The target is a bacterial BrnT family toxin: MHDENFEWDDGKAAENEAKHGVTFDMAREVFQDSFAIDIDDRSSAYGEDRFLIIGTVDGRLLTVAYTMRGETIRIISARSAAPYERRMYHEENKA

The starting binder is a nanobody, numbered sequentially along its chain: QVQLQESGGGLVQPGGSLRLSCAASGFQFSNITMYWVRQAPEKGLEWVSTINGDGSSTYYKDSVKGRFTVSRDNAKNTLYLQMNSLKPEDAAQYYCARSLAVLWGVHYRGQGTQVTVSS

Structure prediction before any mutation:
Amino acid sequence: MHDENFEWDDGKAAENEAKHGVTFDMAREVFQDSFAIDIDDRSSAYGEDRFLIIGTVDGRLLTVAYTMRGETIRIISARSAAPYERRMYHEENKA
Amino acid sequence: QVQLQESGGGLVQPGGSLRLSCAASGFQFSNITMYWVRQAPEKGLEWVSTINGDGSSTYYKDSVKGRFTVSRDNAKNTLYLQMNSLKPEDAAQYYCARSLAVLWGVHYRGQGTQVTVSS
């Protein structure tokens, strides 16, 4: 899939939904969370610069891995936030 | 509370330079990837530059590569954008942000700082 803002591999999206119960359509909605935070992808062992965005969609806290392809966001994976990521999201958004 | 305050804009001639600052507070600045985005008249927000939490990786829109340098001082909770060889096309309101979500207009951003390039 590719539009002016987002792209992804459809096979990867199907695999991700089967594994994590999260569609890439849901994943792109994380970018609508006013309180989303972006951090480095800690699993980025291959030299590709990847980022994690942590944000809510429909009451679920998700972690989405993405990279920049020119000016397009390429979604790589999406899953429910891990306990550490949930704590970070709340800590960085405390008043 | 989370606060971002941009400064350093102004009027320059083509070929001139400006250094923008973004003062951050209310969060652990060093944990967060930061972004510069800009909005020109009659256009939406566009991504300009990205810098990771410790400053070790930087990324740039193709049209500013070699002219702009993003940096951060985590001890001062401050993000910078050094803009050299400015062109009229760089004229815009510049914002810093904690997420690319800002490009859709829903994420927090400061008031921005205006960069004007005119002969």
């Amino acid at each position: 899939m590719h539009d002016e803002n987002f792209e992804w591999d459809d096979g990867k999206a199907a695999e991700n939904e089967a594994k994590h119960g999260v569609t890439f359509d849901m994943a792109r909605e994380v970018f609508q969370d006013s309180f989303a935070i972006d951090i480095d992808d800690r699993s980025s062992a291959y030299g590709e610069d990847r980022f994690l965005i942590i944000g809510t969609v429909d009451g679920r806290l998700l972690t989405v891995a993405y990279t920049m392809r020119g000016e397009t966001i390429r979604i790589i994976s999406a899953r429910s936030a891990a306990p550490y990521e949930r704590r970070m999201y709340h800590e960085e958004n405390k008043a | 509370q989370v606060q971002l305050q941009e400064s350093g804009g102004g009027l320059v001639q083509p070929g001139g330079s400006l250094r923008l600052s973004c003062a951050a507070s209310g969060f652990q600045f060093s944990n967060i990837t930061m972004y510069w985005v800009r909005q020109a008249p009659e256009k939406g927000l566009e991504w300009v530059s990205t810098i990771n939490g410790d400053g070790s990786s930087t990324y740039y829109k193709d049209s500013v590569k070699g002219r702009f340098t993003v940096s951060r001082d985590n001890a001062k909770n401050t993000l910078y954008l050094q803009m050299n060889s400015l062109k009229p096309e760089d004229a815009a309101q510049y914002y810093c942000a904690r997420s690319l979500a800002v490009l859709w207009g829903v994420h927090y951003r400061g008031q921005g700082t205006q960069v004007t390039v005119s002969s």

All the structures and outcomes here are computed predictions, not laboratory measurements.

The binder's I32, in CDR1, rests against target I37 and E92. Is I to L at position 32 one to keep or toss? Keep: predicted binding improves, and this design becomes the baseline that the next substitutions are built on and compared with. Leucine retains only the I37 contact, and binder V106 loses a backbone hydrogen bond to target S34, so the contacts don't explain the gain.

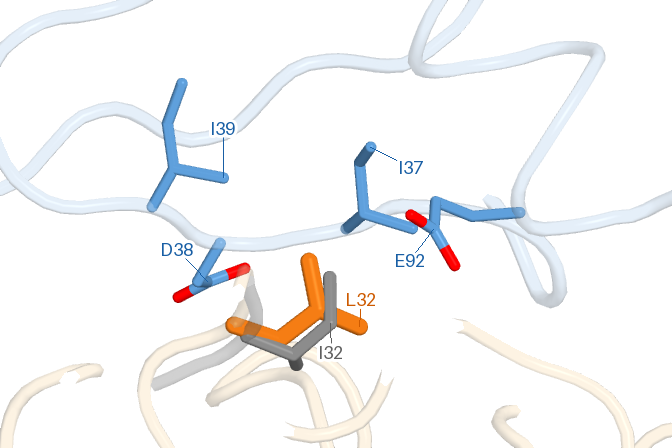
I to L at position 32 near target I37 and E92, with the old side chain gray, the new one orange and target residues blue. Each close-up shows one of several predicted models, with close polar atoms joined by dashes; the discussion ignores those that don't recur across predictions.

In CDR3, binder R98 hydrogen-bonds to target N93 and the backbone of E92. How does R to I at position 98 alter recognition of the target? Predicted recognition worsens, so arginine stays. Isoleucine makes a backbone bond with target D38, but its side chain cannot replace arginine's polar links, which probably explains the drop.

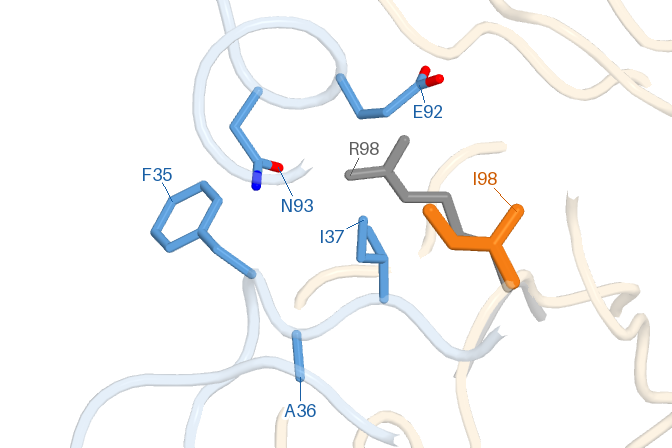
R to I at position 98, near target I37, E92 and N93.

Binder W104 lies against target N5, F6, F31 and I73. Will W to F at position 104 let the binder engage more strongly? Yes, the prediction is stronger, and F104 joins the baseline. Phenylalanine keeps those neighbours and adds a backbone hydrogen bond to target Q32. The smaller ring may settle more easily into this largely hydrophobic patch.

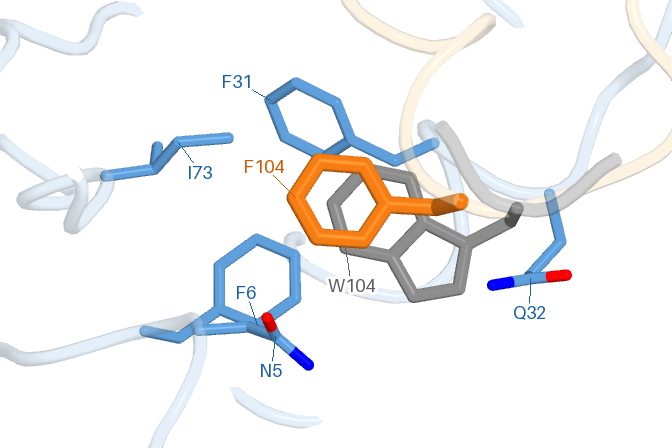
W to F at position 104, with target N5, F6, F31, Q32 and I73.

Binder S99 hydrogen-bonds to target D38. Is binding lower or higher after S to H at position 99? It is predicted to be far lower, and the baseline stands. The binder cannot be placed reliably, so there are no new contacts to inspect. A ring may simply be too bulky here.

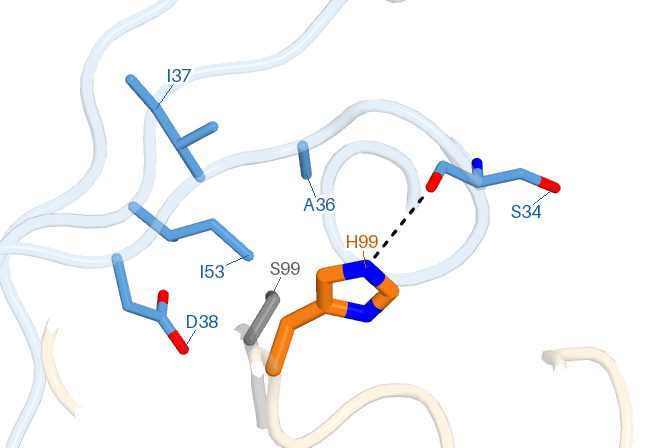
S to H at position 99, beside target A36, I37 and D38.

In CDR2, binder Y59 leans on target D49 and F51. How does binding shift, if at all, with Y to R at position 59? Computed binding hardly shifts, so tyrosine stays. Arginine forms a salt bridge with D49 but gives up F51, and the two changes plausibly cancel.

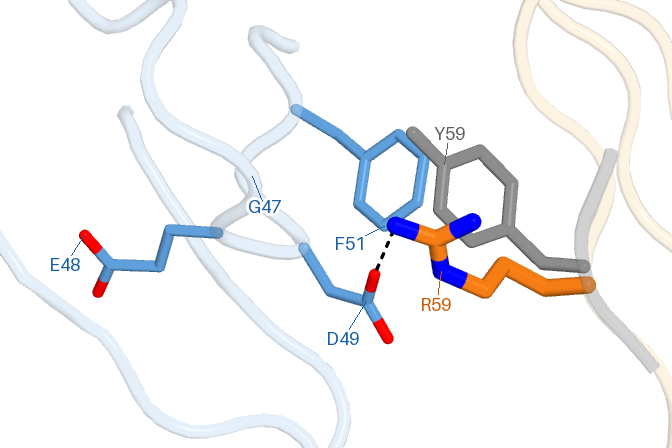
Y to R at position 59, with target D49 and F51.

Binder L32 sits against target I37. Should we keep or toss L to A at position 32? Toss: modelled binding worsens. Alanine only grazes target D38, and binder N31 and T33 lose hydrogen bonds to target E92 and D38, respectively. Binder R98 trades its bond to the E92 backbone for a salt bridge. Leucine's bulk may help hold CDR1 in place.

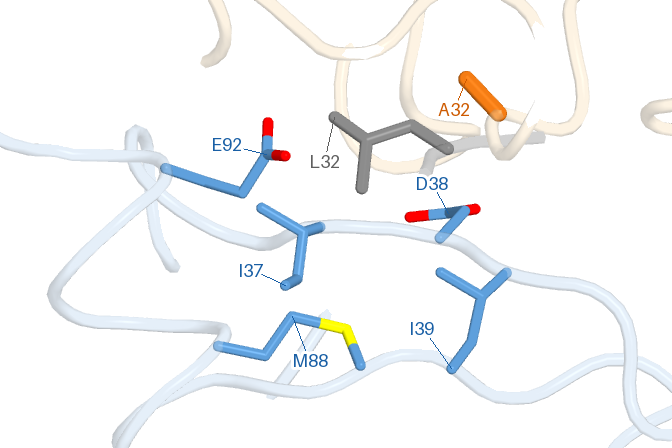
L to A at position 32, near target I37, D38 and E92.

Back at the binder serine that bonds to target D38, what does S to Y at position 99 do to recognition? Predicted recognition worsens sharply, and serine stays. No dependable bound arrangement emerges. Tyrosine has a hydroxyl too, but carries it on a large ring that probably doesn't fit.

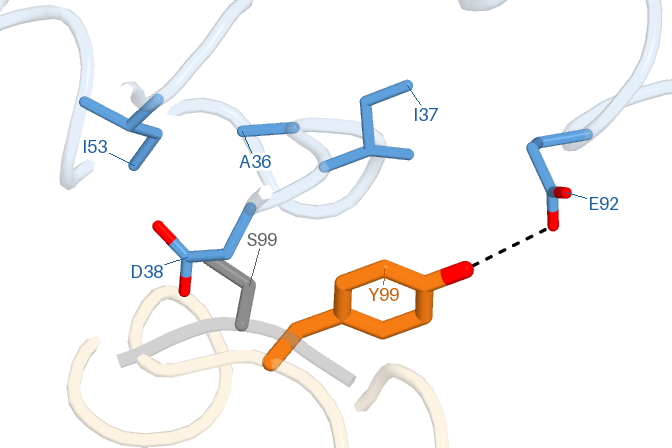
S to Y at position 99, beside target A36, I37, D38 and I53.

Binder R98 bonds to target E92 and N93, and in this baseline also pairs backbones with target D38. Will R to T at position 98 strengthen engagement? No, it is predicted to weaken, so the substitution is dropped. Threonine merely brushes target I37 and D38. Although polar, it seems too short to reach E92 and N93.

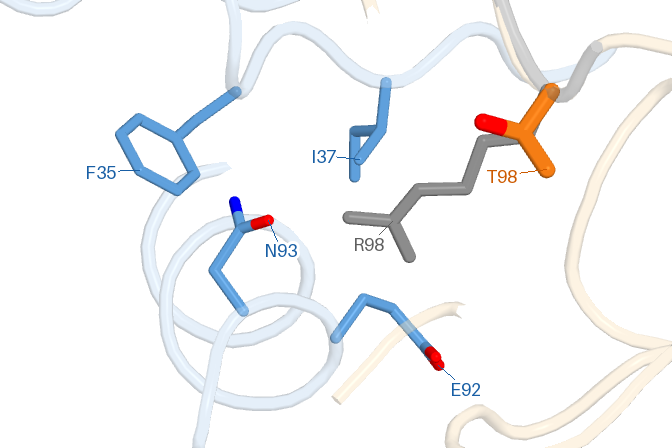
R to T at position 98, with target I37, E92 and N93.

Binder Q28 bonds through its backbone to target E92, while binder L32 touches target I37. Is binding lower or higher after Q to K at position 28 plus L to W at position 32? Much lower, by prediction, and neither is kept. The complex has no trustworthy modelled structure. Tryptophan might crowd the interface, but its effect cannot be separated from lysine's.

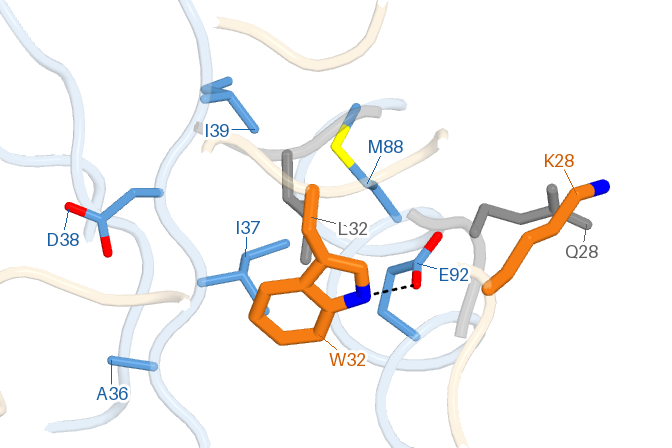
Q to K at position 28 and L to W at position 32, near target I37, M88 and E92.

Binder Y59 contacts target D49 and F51, and binder R98 bonds to target D38, E92 and N93. Which way, if any, does binding move with Y to R at position 59 plus R to L at position 98? Computed binding moves far downward, leaving the baseline unchanged. R59 now touches target F51 and M68 and bonds to the M68 backbone, while L98 keeps only its backbone bond to D38. New contacts appear elsewhere, but CDR1 loses links to target I37 and E92. Since the position 59 substitution alone is about neutral, losing R98 is the likelier cause, though the two may interact.

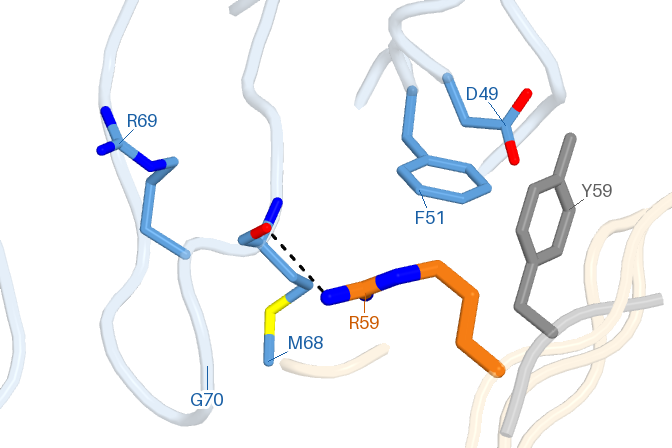
Y to R at position 59, with target D49, F51 and M68.

Binder G53 makes a backbone hydrogen bond to target D40, and binder V106 just skims target S34. G to H at position 53 with V to G at position 106: keep or toss? Keep: predicted binding improves, and both enter the baseline. Histidine retains the backbone bond, lies against D40 and adds another hydrogen bond to it. Glycine bonds to S34 through its backbone, perhaps helped by its flexibility. Either substitution, or both, could be responsible.

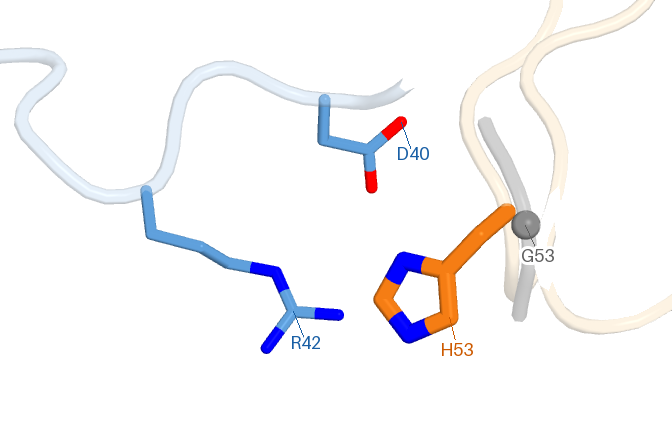
G to H at position 53, beside target D40 and R42.

Binder Y59 covers target D49 and F51, while binder L100 nestles against target Y66, M68 and I73 and makes a backbone bond to D38. How does recognition respond to Y to A at position 59 plus L to I at position 100? Modelled recognition worsens, so both are discarded. Isoleucine keeps leucine's contacts and adds target F31, but alanine scarcely reaches D49. Binder T33 and R98 also lose bonds to target D40 and D38, respectively. The missing tyrosine ring may matter, as may isoleucine's different branching.

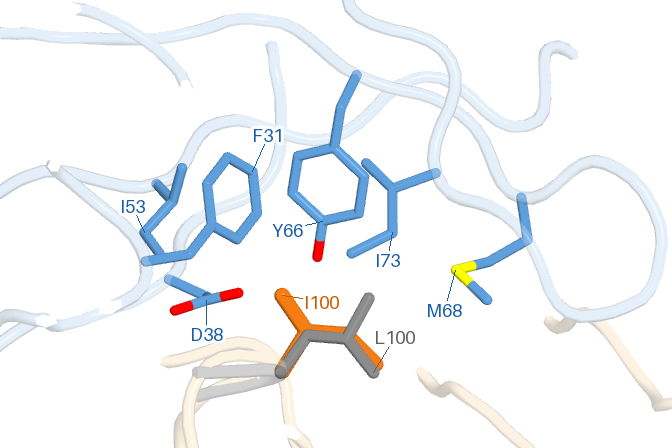
L to I at position 100, among target F31, Y66, M68 and I73.

Binder G26 has no lasting target contact, whereas binder F104 meets target N5, F6, F31 and I73. Will G to Y at position 26 with F to T at position 104 tighten the binder's hold? No, the predicted hold is weaker, and neither is carried forward. Y26 finds no steady partner either. Threonine touches F6 and bonds to the F31 backbone, and binder L32 gains contact with target E92. Poorer coverage of the hydrophobic patch is a likely cause, although this pair doesn't isolate it.

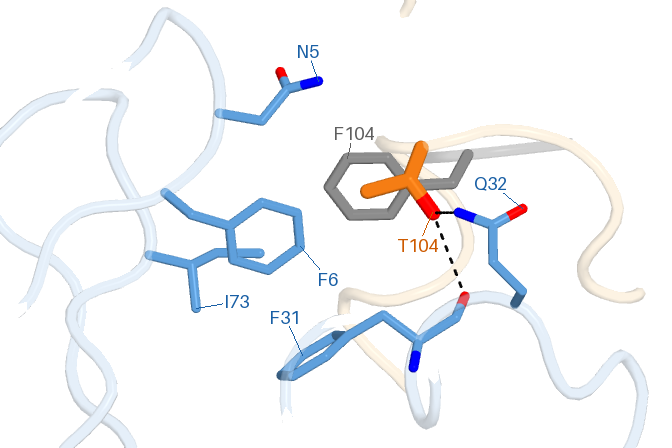
F to T at position 104, with target N5, F6, F31 and I73.

Binder A101 touches target F31. Is binding lower or higher after A to V at position 101? It is computed to be far lower, so alanine stays. Valine reaches target S34 as well as F31, but binder R98 loses its backbone bond with target D38, and binder L100 loses target M68. The extra bulk probably nudges CDR3 out of position.

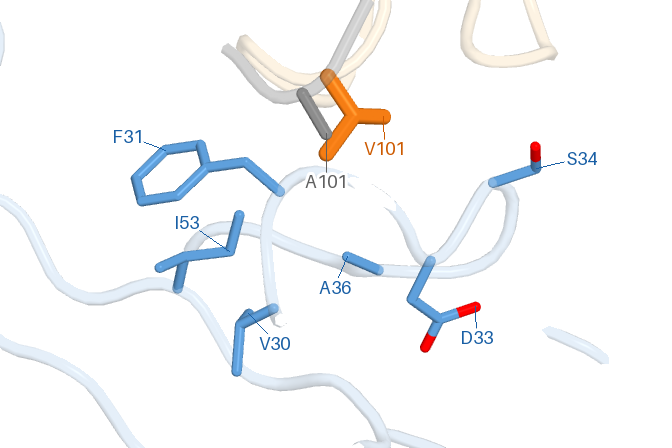
A to V at position 101, near target F31 and S34.

In the current baseline, binder S99 tucks against target A36 and I37 while bonding to D38. Does S to Y at position 99 shift binding in this setting? Predicted binding shifts steeply downward, and serine again stays. As before, no reliable complex emerges, consistent with a space too tight for a ring.

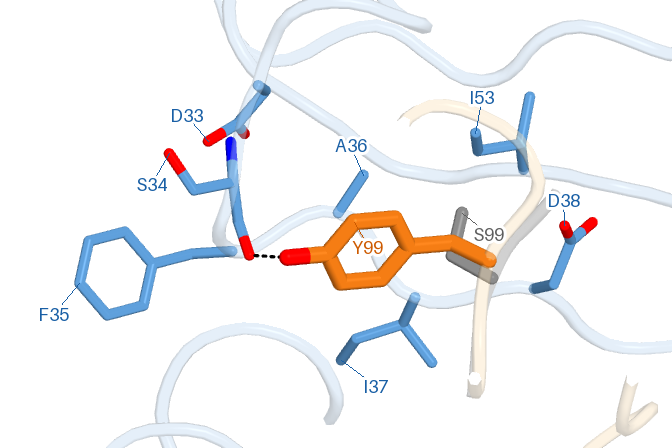
S to Y at position 99, with target S34, A36, I37 and D38.

Binder L32 touches target I37, and binder Y35 hydrogen-bonds to target D38 and Y66. Do we keep or toss L to W at position 32 with Y to L at position 35? Toss: predicted binding is far worse. Tryptophan spreads across target I37, M88 and E92 and bonds to E92, but L35 has no stable contact. Despite some gains in CDR3, binder Q28, N31 and T33 each lose a hydrogen bond. Both a displaced CDR1 and the missing tyrosine could contribute.

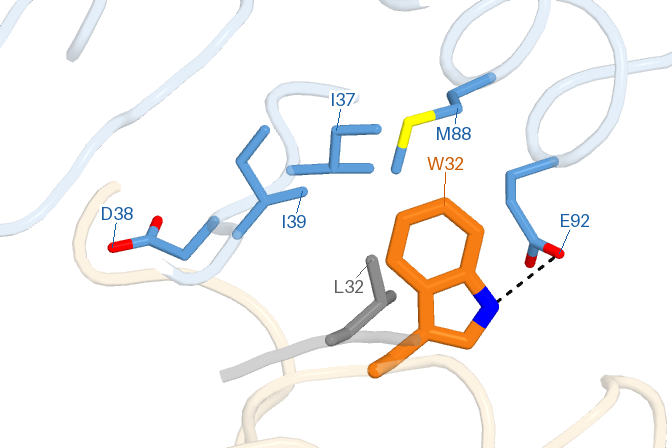
L to W at position 32, near target I37, M88 and E92.

Binder Q28 makes a backbone bond to target E92, and binder T50 rests on target F51. How do Q to T at position 28 and T to I at position 50 alter recognition? Predicted recognition improves, and both are kept. T28 adds a hydrogen bond to E92, while I50 offers F51 a more hydrophobic partner. Binder W47 gains a bond to the target G70 backbone, and binder L100 and Y108 pick up target F31 and F35, though binder T33 leaves F51. The benefit could come from either substitution or both.

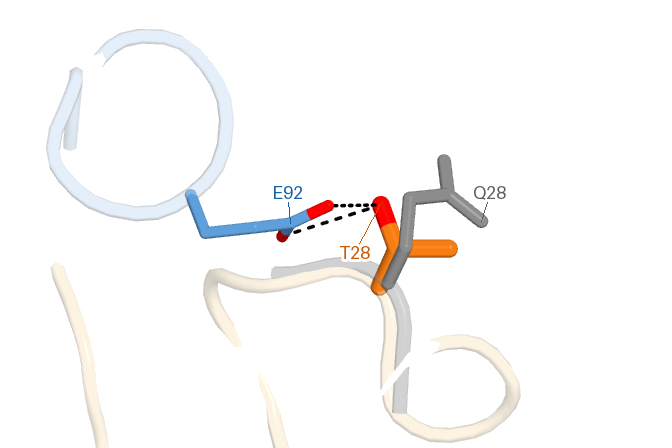
Q to T at position 28, beside target E92.

That design is the best overall, with far better predicted binding than the start. It carries T28, L32, I50, H53, F104 and G106: QVQLQESGGGLVQPGGSLRLSCAASGFTFSNLTMYWVRQAPEKGLEWVSIINHDGSSTYYKDSVKGRFTVSRDNAKNTLYLQMNSLKPEDAAQYYCARSLAVLFGGHYRGQGTQVTVSS

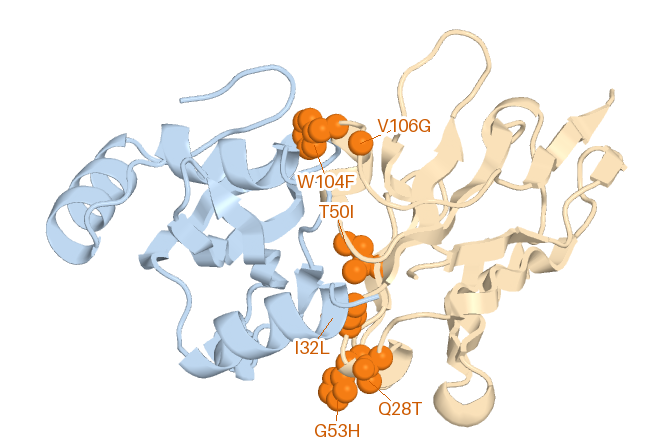
The final complex, with the target pale blue, the binder pale orange and side chains that differ from the start as orange spheres.

So what does this target want from a binder? The predictions favor hydrogen-bonding partners for its acidic residues: binder T33, Y35 and S99 at target D38, binder T33 and H53 at target D40, and binder T28, N31 and the long R98 at target E92. They also favor well-sized hydrophobic side chains: leucine at position 32 against target I37, and binder L100 and F104 on the patch around target F31 and I73. Binder position 59 accepts tyrosine or arginine beside target D49. Binder H53 with G106, and T28 with I50, are supported only as pairs.

The predictions argue against rings at binder position 99, extra bulk at 101, shorter replacements for R98 and alanine at 32. Designs with tryptophan at 32, or without the aromatic rings at 35 or 104, also fare poorly, though always alongside another substitution. An added contact seems to be worth little if it unsettles the hydrogen bonds around it.